The target was the anti-sigma F factor antagonist from Bacillota, with this sequence: MILKTERQGANLIVFIDGELDLETAPLFKETIEKKLNQYESVRHLILDLEKVSFIDSSGLGAILGRYKRLSGQGGKISAIKVSQPVKRIFELSGLLKVVKIYENRQQALDNK

Our starting point was a 90-residue minibinder: PSGAELKRMAEVAAEIKILIKKLKKRLAKSLKKVKIMKDKEKKWTLKVHISIAKNLIAVYPNVKKGNLQDRQTFKKFIASNIYNMKVLFG

Predicted complex (target, then binder):
């Protein structure tokens, strides 16, 4: 799993290449926690899932942990470029209640 | 769908039924463990897996109506939930 990040104001965009699962969830958690500690003004985490074909229950737990932290600060999480299998996983797990899906970065950035 | 695809859909449905039974057993064990867990971070993580397991059991009757890809995604995700609960919490 390869992670790249881009900060744009109060938005932190995370590009994920690979699967988010039991093996990779710790790196995902550590990377985002470090960025949120470094940039205390971030309120919107945007996950770019274009290169993600599968997310398991541990991966979903890592996303929910970031949501718990951000929501406690008045923040939110969005996902963009979500494949149909991953969208189905979000539906089956109930994650759509807390993560909003947009088609692209601009739509997520425009969300108020 | 083709006859071969219908056969694969039936095979995956049978496998999902087995996995749902395993998930229910794992869920019952995890519900007992979560009540006595003292580590707050591990307890929260187990509660997340419990919530996901409950959702999977609730939506299972509707997955039988899905196409092959939907059934295969559901099967893989159930299996991962069972495995992760076992590895992380015994």

The site on the target had a hydrophobic patch around L60, L64, I89 and L92. Beside it lay the polar run of D56, S57 and S58, and loops bearing L22, F54 and some acidic residues. The binder met this surface with its second and third helices. Every structure and outcome that follows was a computer's prediction, and none was measured at the bench. Each design was built from the best one so far, the incumbent, and compared with it. All edits were to the binder.

We began with F77R and N84T, and the interaction made by this variant was predicted to lose a great deal of strength against the incumbent. On helix 3, F77 had rested against the target's D56, S57, L60, I89 and S93, while N84 had hydrogen-bonded to its D56, S57 and S58. The edited binder could not be placed reliably on the target. A charge in a partly greasy pocket and a shorter hydrogen-bonding side chain were both plausible causes.

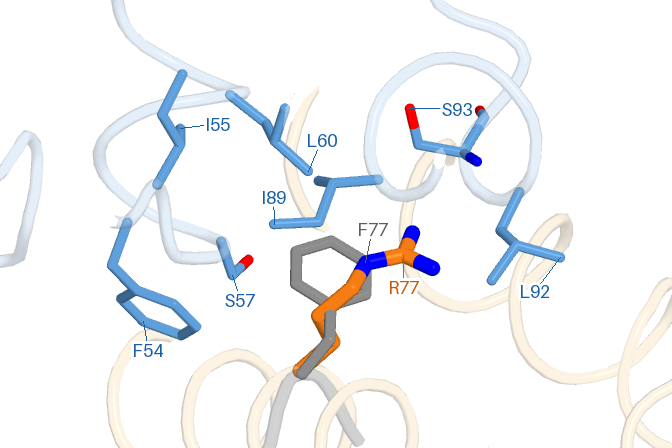
F77R is shown among target residues including L60, I89 and S93, with the old side chain gray, the new one orange and the target's residues blue. Dashes in these pictures mark polar contacts in a single prediction; the discussion ignores those that don't recur across predictions.

For the E41W and V48A variant, binding to the target probably deteriorated. On helix 2, E41 had formed a salt bridge with target K29, which the tryptophan only grazed. V48 had leaned on target L64, which alanine hardly reached. Losing either the charge pair or the hydrophobic contact could have accounted for the decline.

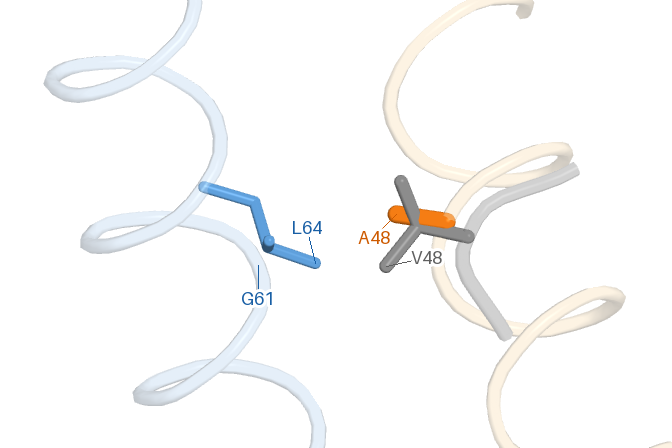
V48A is shown beside target G61 and L64.

Within the binder, the S80N edit left predicted affinity about where it was. The serine on helix 3 had just brushed target F54, D56 and S57, and the larger asparagine settled against F54 and D56. Meanwhile, binder I52 slipped off target S93. The closer fit at position 80 brought no net benefit, and the start remained the incumbent.

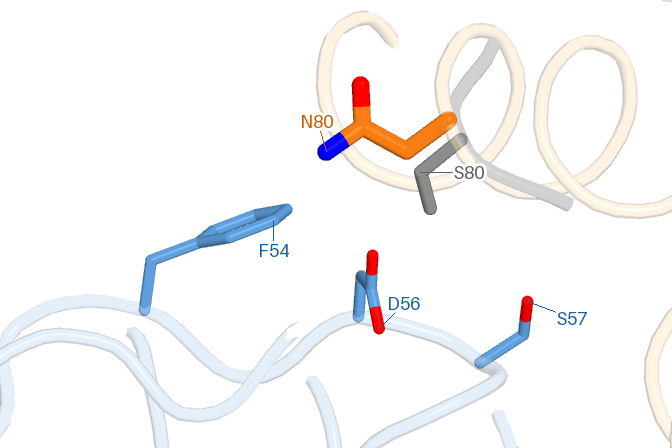
S80N is shown with target F54, D56 and S57.

When introduced into this binder, N84K and V87T impaired modelled binding. Lysine gave up the asparagine's hydrogen bonds to target D56, S57 and S58, and threonine lost the valine's hold on target L22, as did neighbouring binder L88. New hydrogen bonds from binder S80 and N81 to target S57 apparently did not compensate. A long, flexible amine may have been a poor substitute for a compact amide, which can both donate and accept hydrogen bonds.

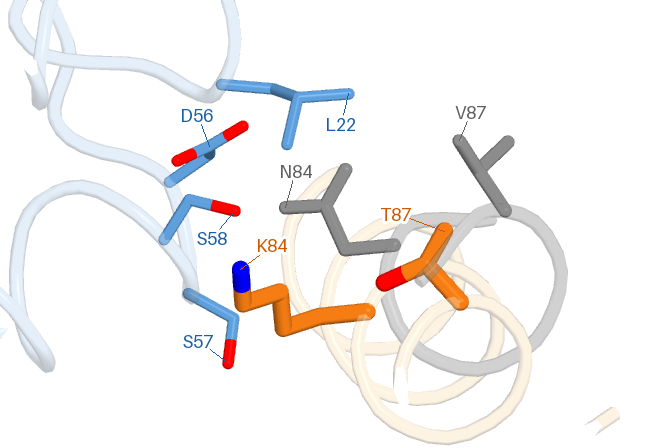
N84K and V87T are shown with target L22, D56, S57 and S58.

With D70Q and N84H, the computed interaction lost much of the incumbent's strength. Neutral glutamine on helix 3 dropped the salt bridge that D70 had made with target R88. Histidine lay against target L22 and D56 and kept a hydrogen bond to D56, but those to the serines were gone. Polar links had suffered at both ends of the helix, so neither edit could be blamed alone.

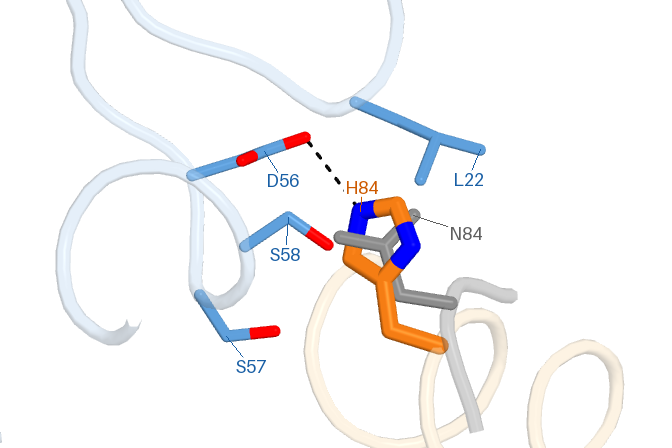
N84H is shown facing target L22, D56, S57 and S58.

For the K76R variant, predicted binding improved greatly. The lysine on helix 3 had lain against target F54. Arginine kept that contact and added a salt bridge to target E19, although binder V48 and I52 eased away from target L64 and S93, respectively. Since the charge was unchanged, the likely advantage was arginine's longer reach and its broad guanidinium group, which pairs well with a carboxylate. This design became the incumbent.

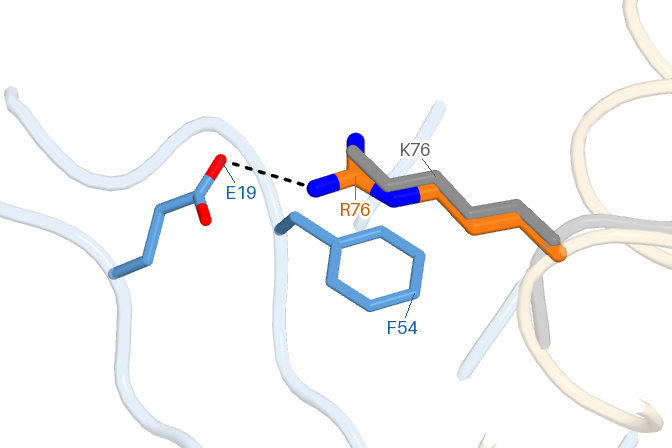
K76R is shown with target E19 and F54.

Within that binder, Q69H and R76V sharply decreased the expected affinity. Q69 had only skimmed target P85, and histidine found no lasting partner. Valine still met target F54 but could offer nothing to E19, and binder T73 and N84 came away from target I89 and L22. The missing salt bridge was the likeliest cause, given what arginine alone had done.

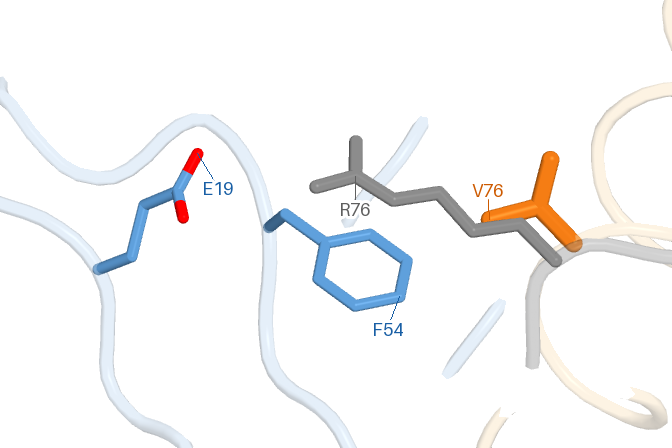
R76V is shown beside target E19 and F54.

When introduced together, V59A and S80R improved predicted binding. Position 59, on helix 2, was at the fringe of target L92 both before and after. At position 80, serine had simply touched target D56, whereas arginine formed salt bridges with E23 and D56 and lay along F54. Binder V48 and I52 regained their lost contacts, and N55 moved its hydrogen bond from the backbone of target L92 to that of S93. A positive charge among acidic loops seemed the better explanation, though it was not tested alone. Both edits joined K76R in the incumbent.

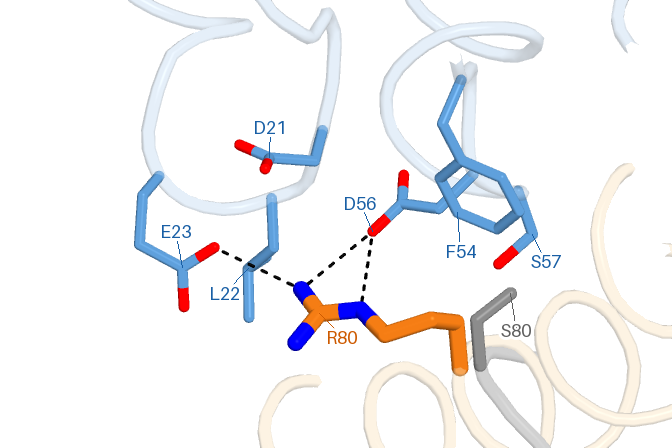
S80R is shown among target residues including E23, F54 and D56.

The interaction made by the R80M and Y83H variant was computed to be weaker than the incumbent's. Methionine still covered target F54 and D56 but could form no salt bridges. One turn along the helix, histidine failed to keep the tyrosine's contact with target L22. The cost could have come from the polar loss, the hydrophobic loss or both.

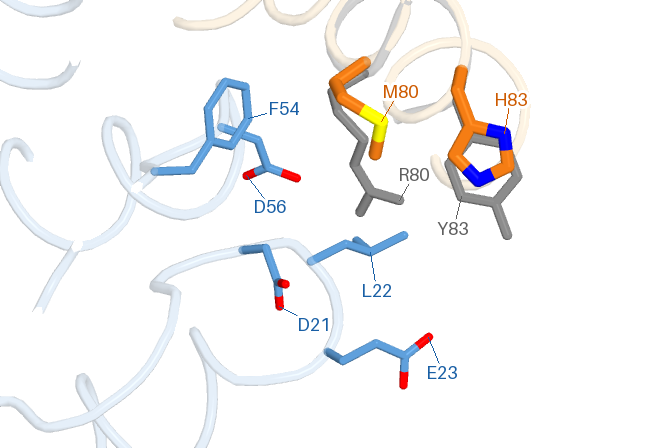
R80M and Y83H are shown near target L22, E23, F54 and D56.

For the W44Y and F77V variant, binding probably persisted much as before. On helix 2, tryptophan had spanned target L64, G65 and K68, and tyrosine reached only K68. Valine kept just target F54 and I89 from the phenylalanine's wide footprint. Among other shifts, binder H49 gained a hydrogen bond to target S58 and L56 closed on target L92, perhaps offsetting those losses. Neither edit was kept.

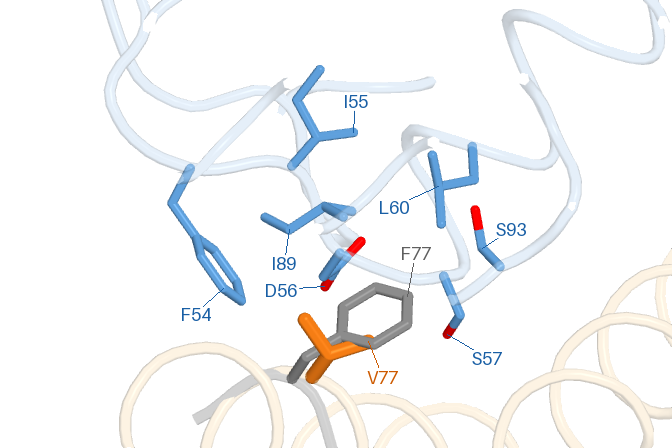
F77V is shown among target residues including F54, L60 and I89.

Within the binder, Q69V and R80H did not appreciably alter modelled affinity. Position 69 stayed at the edge of target P85. Histidine remained against target F54 and D56, replacing the arginine's salt bridges with a hydrogen bond to D56, and binder D70 lost its bridge to target R88. The incumbent stood, but the tie suggested that a polar bond to D56 might serve at position 80 without a full charge.

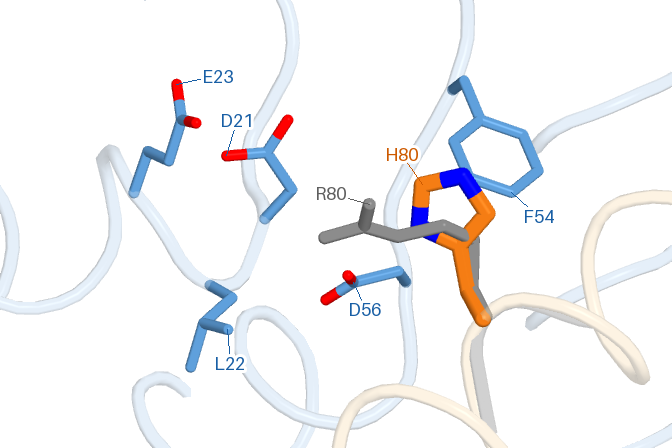
R80H is shown near target E23, F54 and D56.

When introduced into the incumbent, G66M and F77L strengthened computed binding. The loop glycine had had no stable partner, and methionine made glancing contact with target L92. Leucine rested on target D56 and I89, covering less than phenylalanine had. Binder H49 again bonded to target S58 and L56 met target L92, while N81 lost a hydrogen bond to target S57 and V87 left target L22. A smaller residue at 77 may have let helix 2 settle, but the valine design had shown the same gains and only tied, so the contacts did not fully explain this result. Both edits were carried forward.

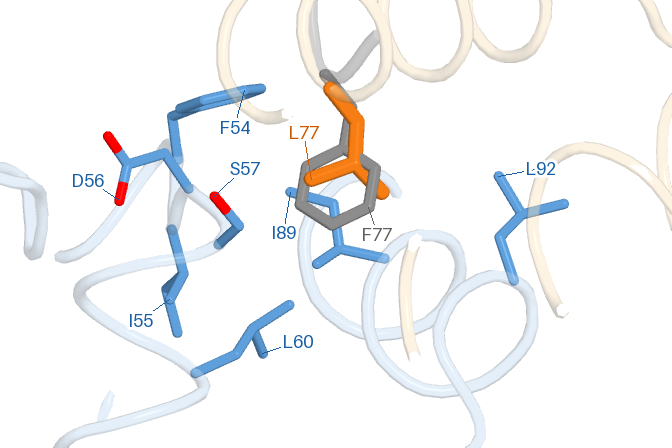
F77L is shown among target residues including D56, L60 and I89.

The V48L and I52Y variant made an interaction that was predicted to lose strength against this new incumbent. Both helix 2 positions kept their target partners, L64 for the first and S57, L60 and S93 for the second. However, binder N55 and L56 no longer sat snugly on target S93 and L92, and binder D70 lost its salt bridge. The extra bulk may have propped the helix away from the surface.

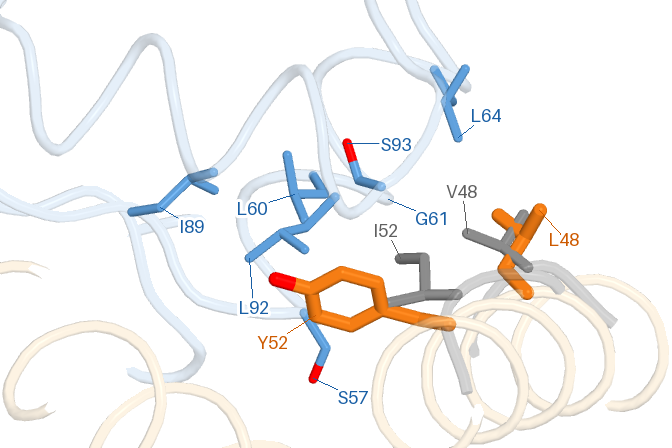
V48L and I52Y are shown near target S57, L60, L64 and S93.

For the L56M and N81Y variant, binding was expected to stay about the same. Position 56 traded its snug fit on target L92 for a hydrogen bond between their backbones, and tyrosine sat on target S57 as asparagine had. Binder N55 and V87 picked up contacts while H49 lost its bond to target S58. The exchanges seemed to balance, and the incumbent stayed.

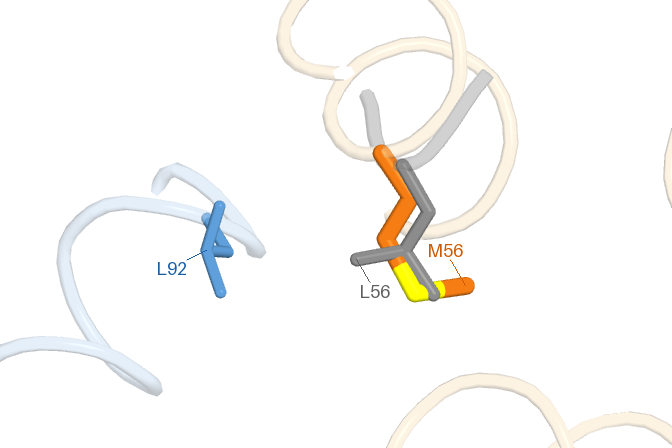
L56M is shown beside target L92.

Within the binder, A59F made no real difference to predicted affinity. Alanine had scarcely reached target L92, and phenylalanine pressed against it with no other contact changing. More hydrophobic contact at this spot apparently added little, and the edit was not retained.

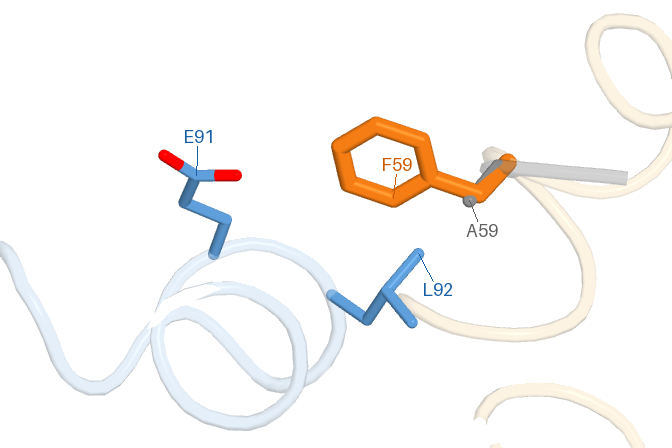
A59F is shown with target E91 and L92.

When introduced into this binder, L56R and R76A severely impaired modelled binding. Arginine at 56 replaced a hydrophobic contact on target L92 with hydrogen bonds to that residue's backbone and to S93, and nearby helix 2 contacts loosened. Alanine at 76 still touched target F54 but lost the bridge to E19. That echoed the R76V design, although L56R could have shared the blame.

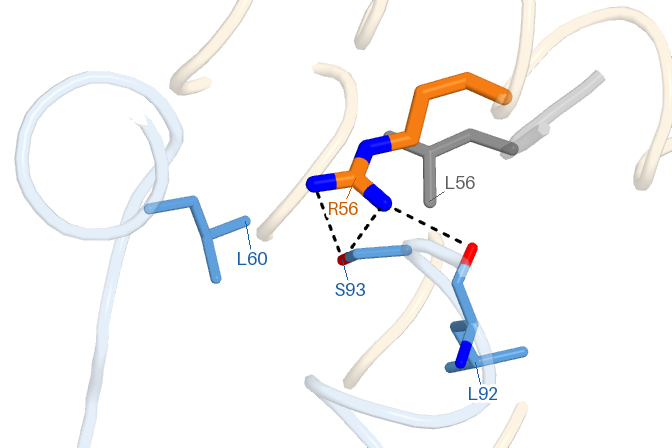
L56R is shown with target L60, L92 and S93.

The best design overall thus carried V59A, G66M, K76R, F77L and S80R. It was predicted to bind far better than the start, with a confidently modelled interface, and this was its sequence: PSGAELKRMAEVAAEIKILIKKLKKRLAKSLKKVKIMKDKEKKWTLKVHISIAKNLIAAYPNVKKMNLQDRQTFKRLIARNIYNMKVLFG

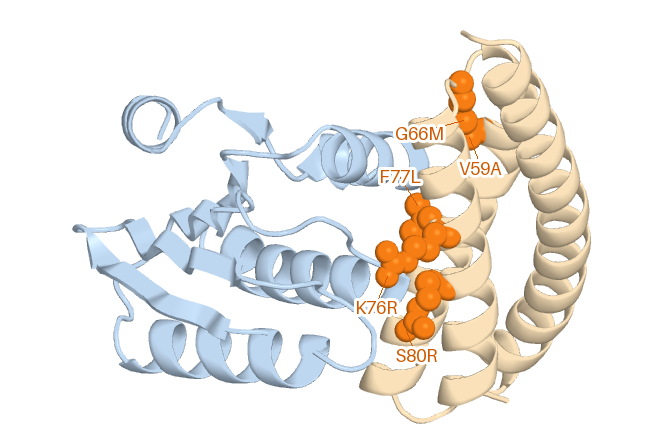
The whole final complex is shown with the target pale blue, the binder pale orange and the side chains that differ from the start as orange spheres.

So what did this target want from a binder? Most clearly, the predictions favored arginine at binder position 76, lying on target F54 and pairing with E19. At 80 they favored a side chain able to bond to target D56, with arginine and histidine faring alike. They also favored keeping asparagine at 84 against target D56, S57 and S58, since every design that replaced it fell back, though always alongside another edit.

On the hydrophobic side, the preferred design had leucine at 77 against target I89, and moderately sized V48, I52 and L56 against target L64, L60 and L92. Around these, binder Y83 covered target L22 and binder E41 paired with target K29, while positions 44, 59 and 81 tolerated the alternatives tried. The paired edits counselled against charge at 56 or 77, added bulk at 48 and 52, and above all a short, uncharged side chain at 76.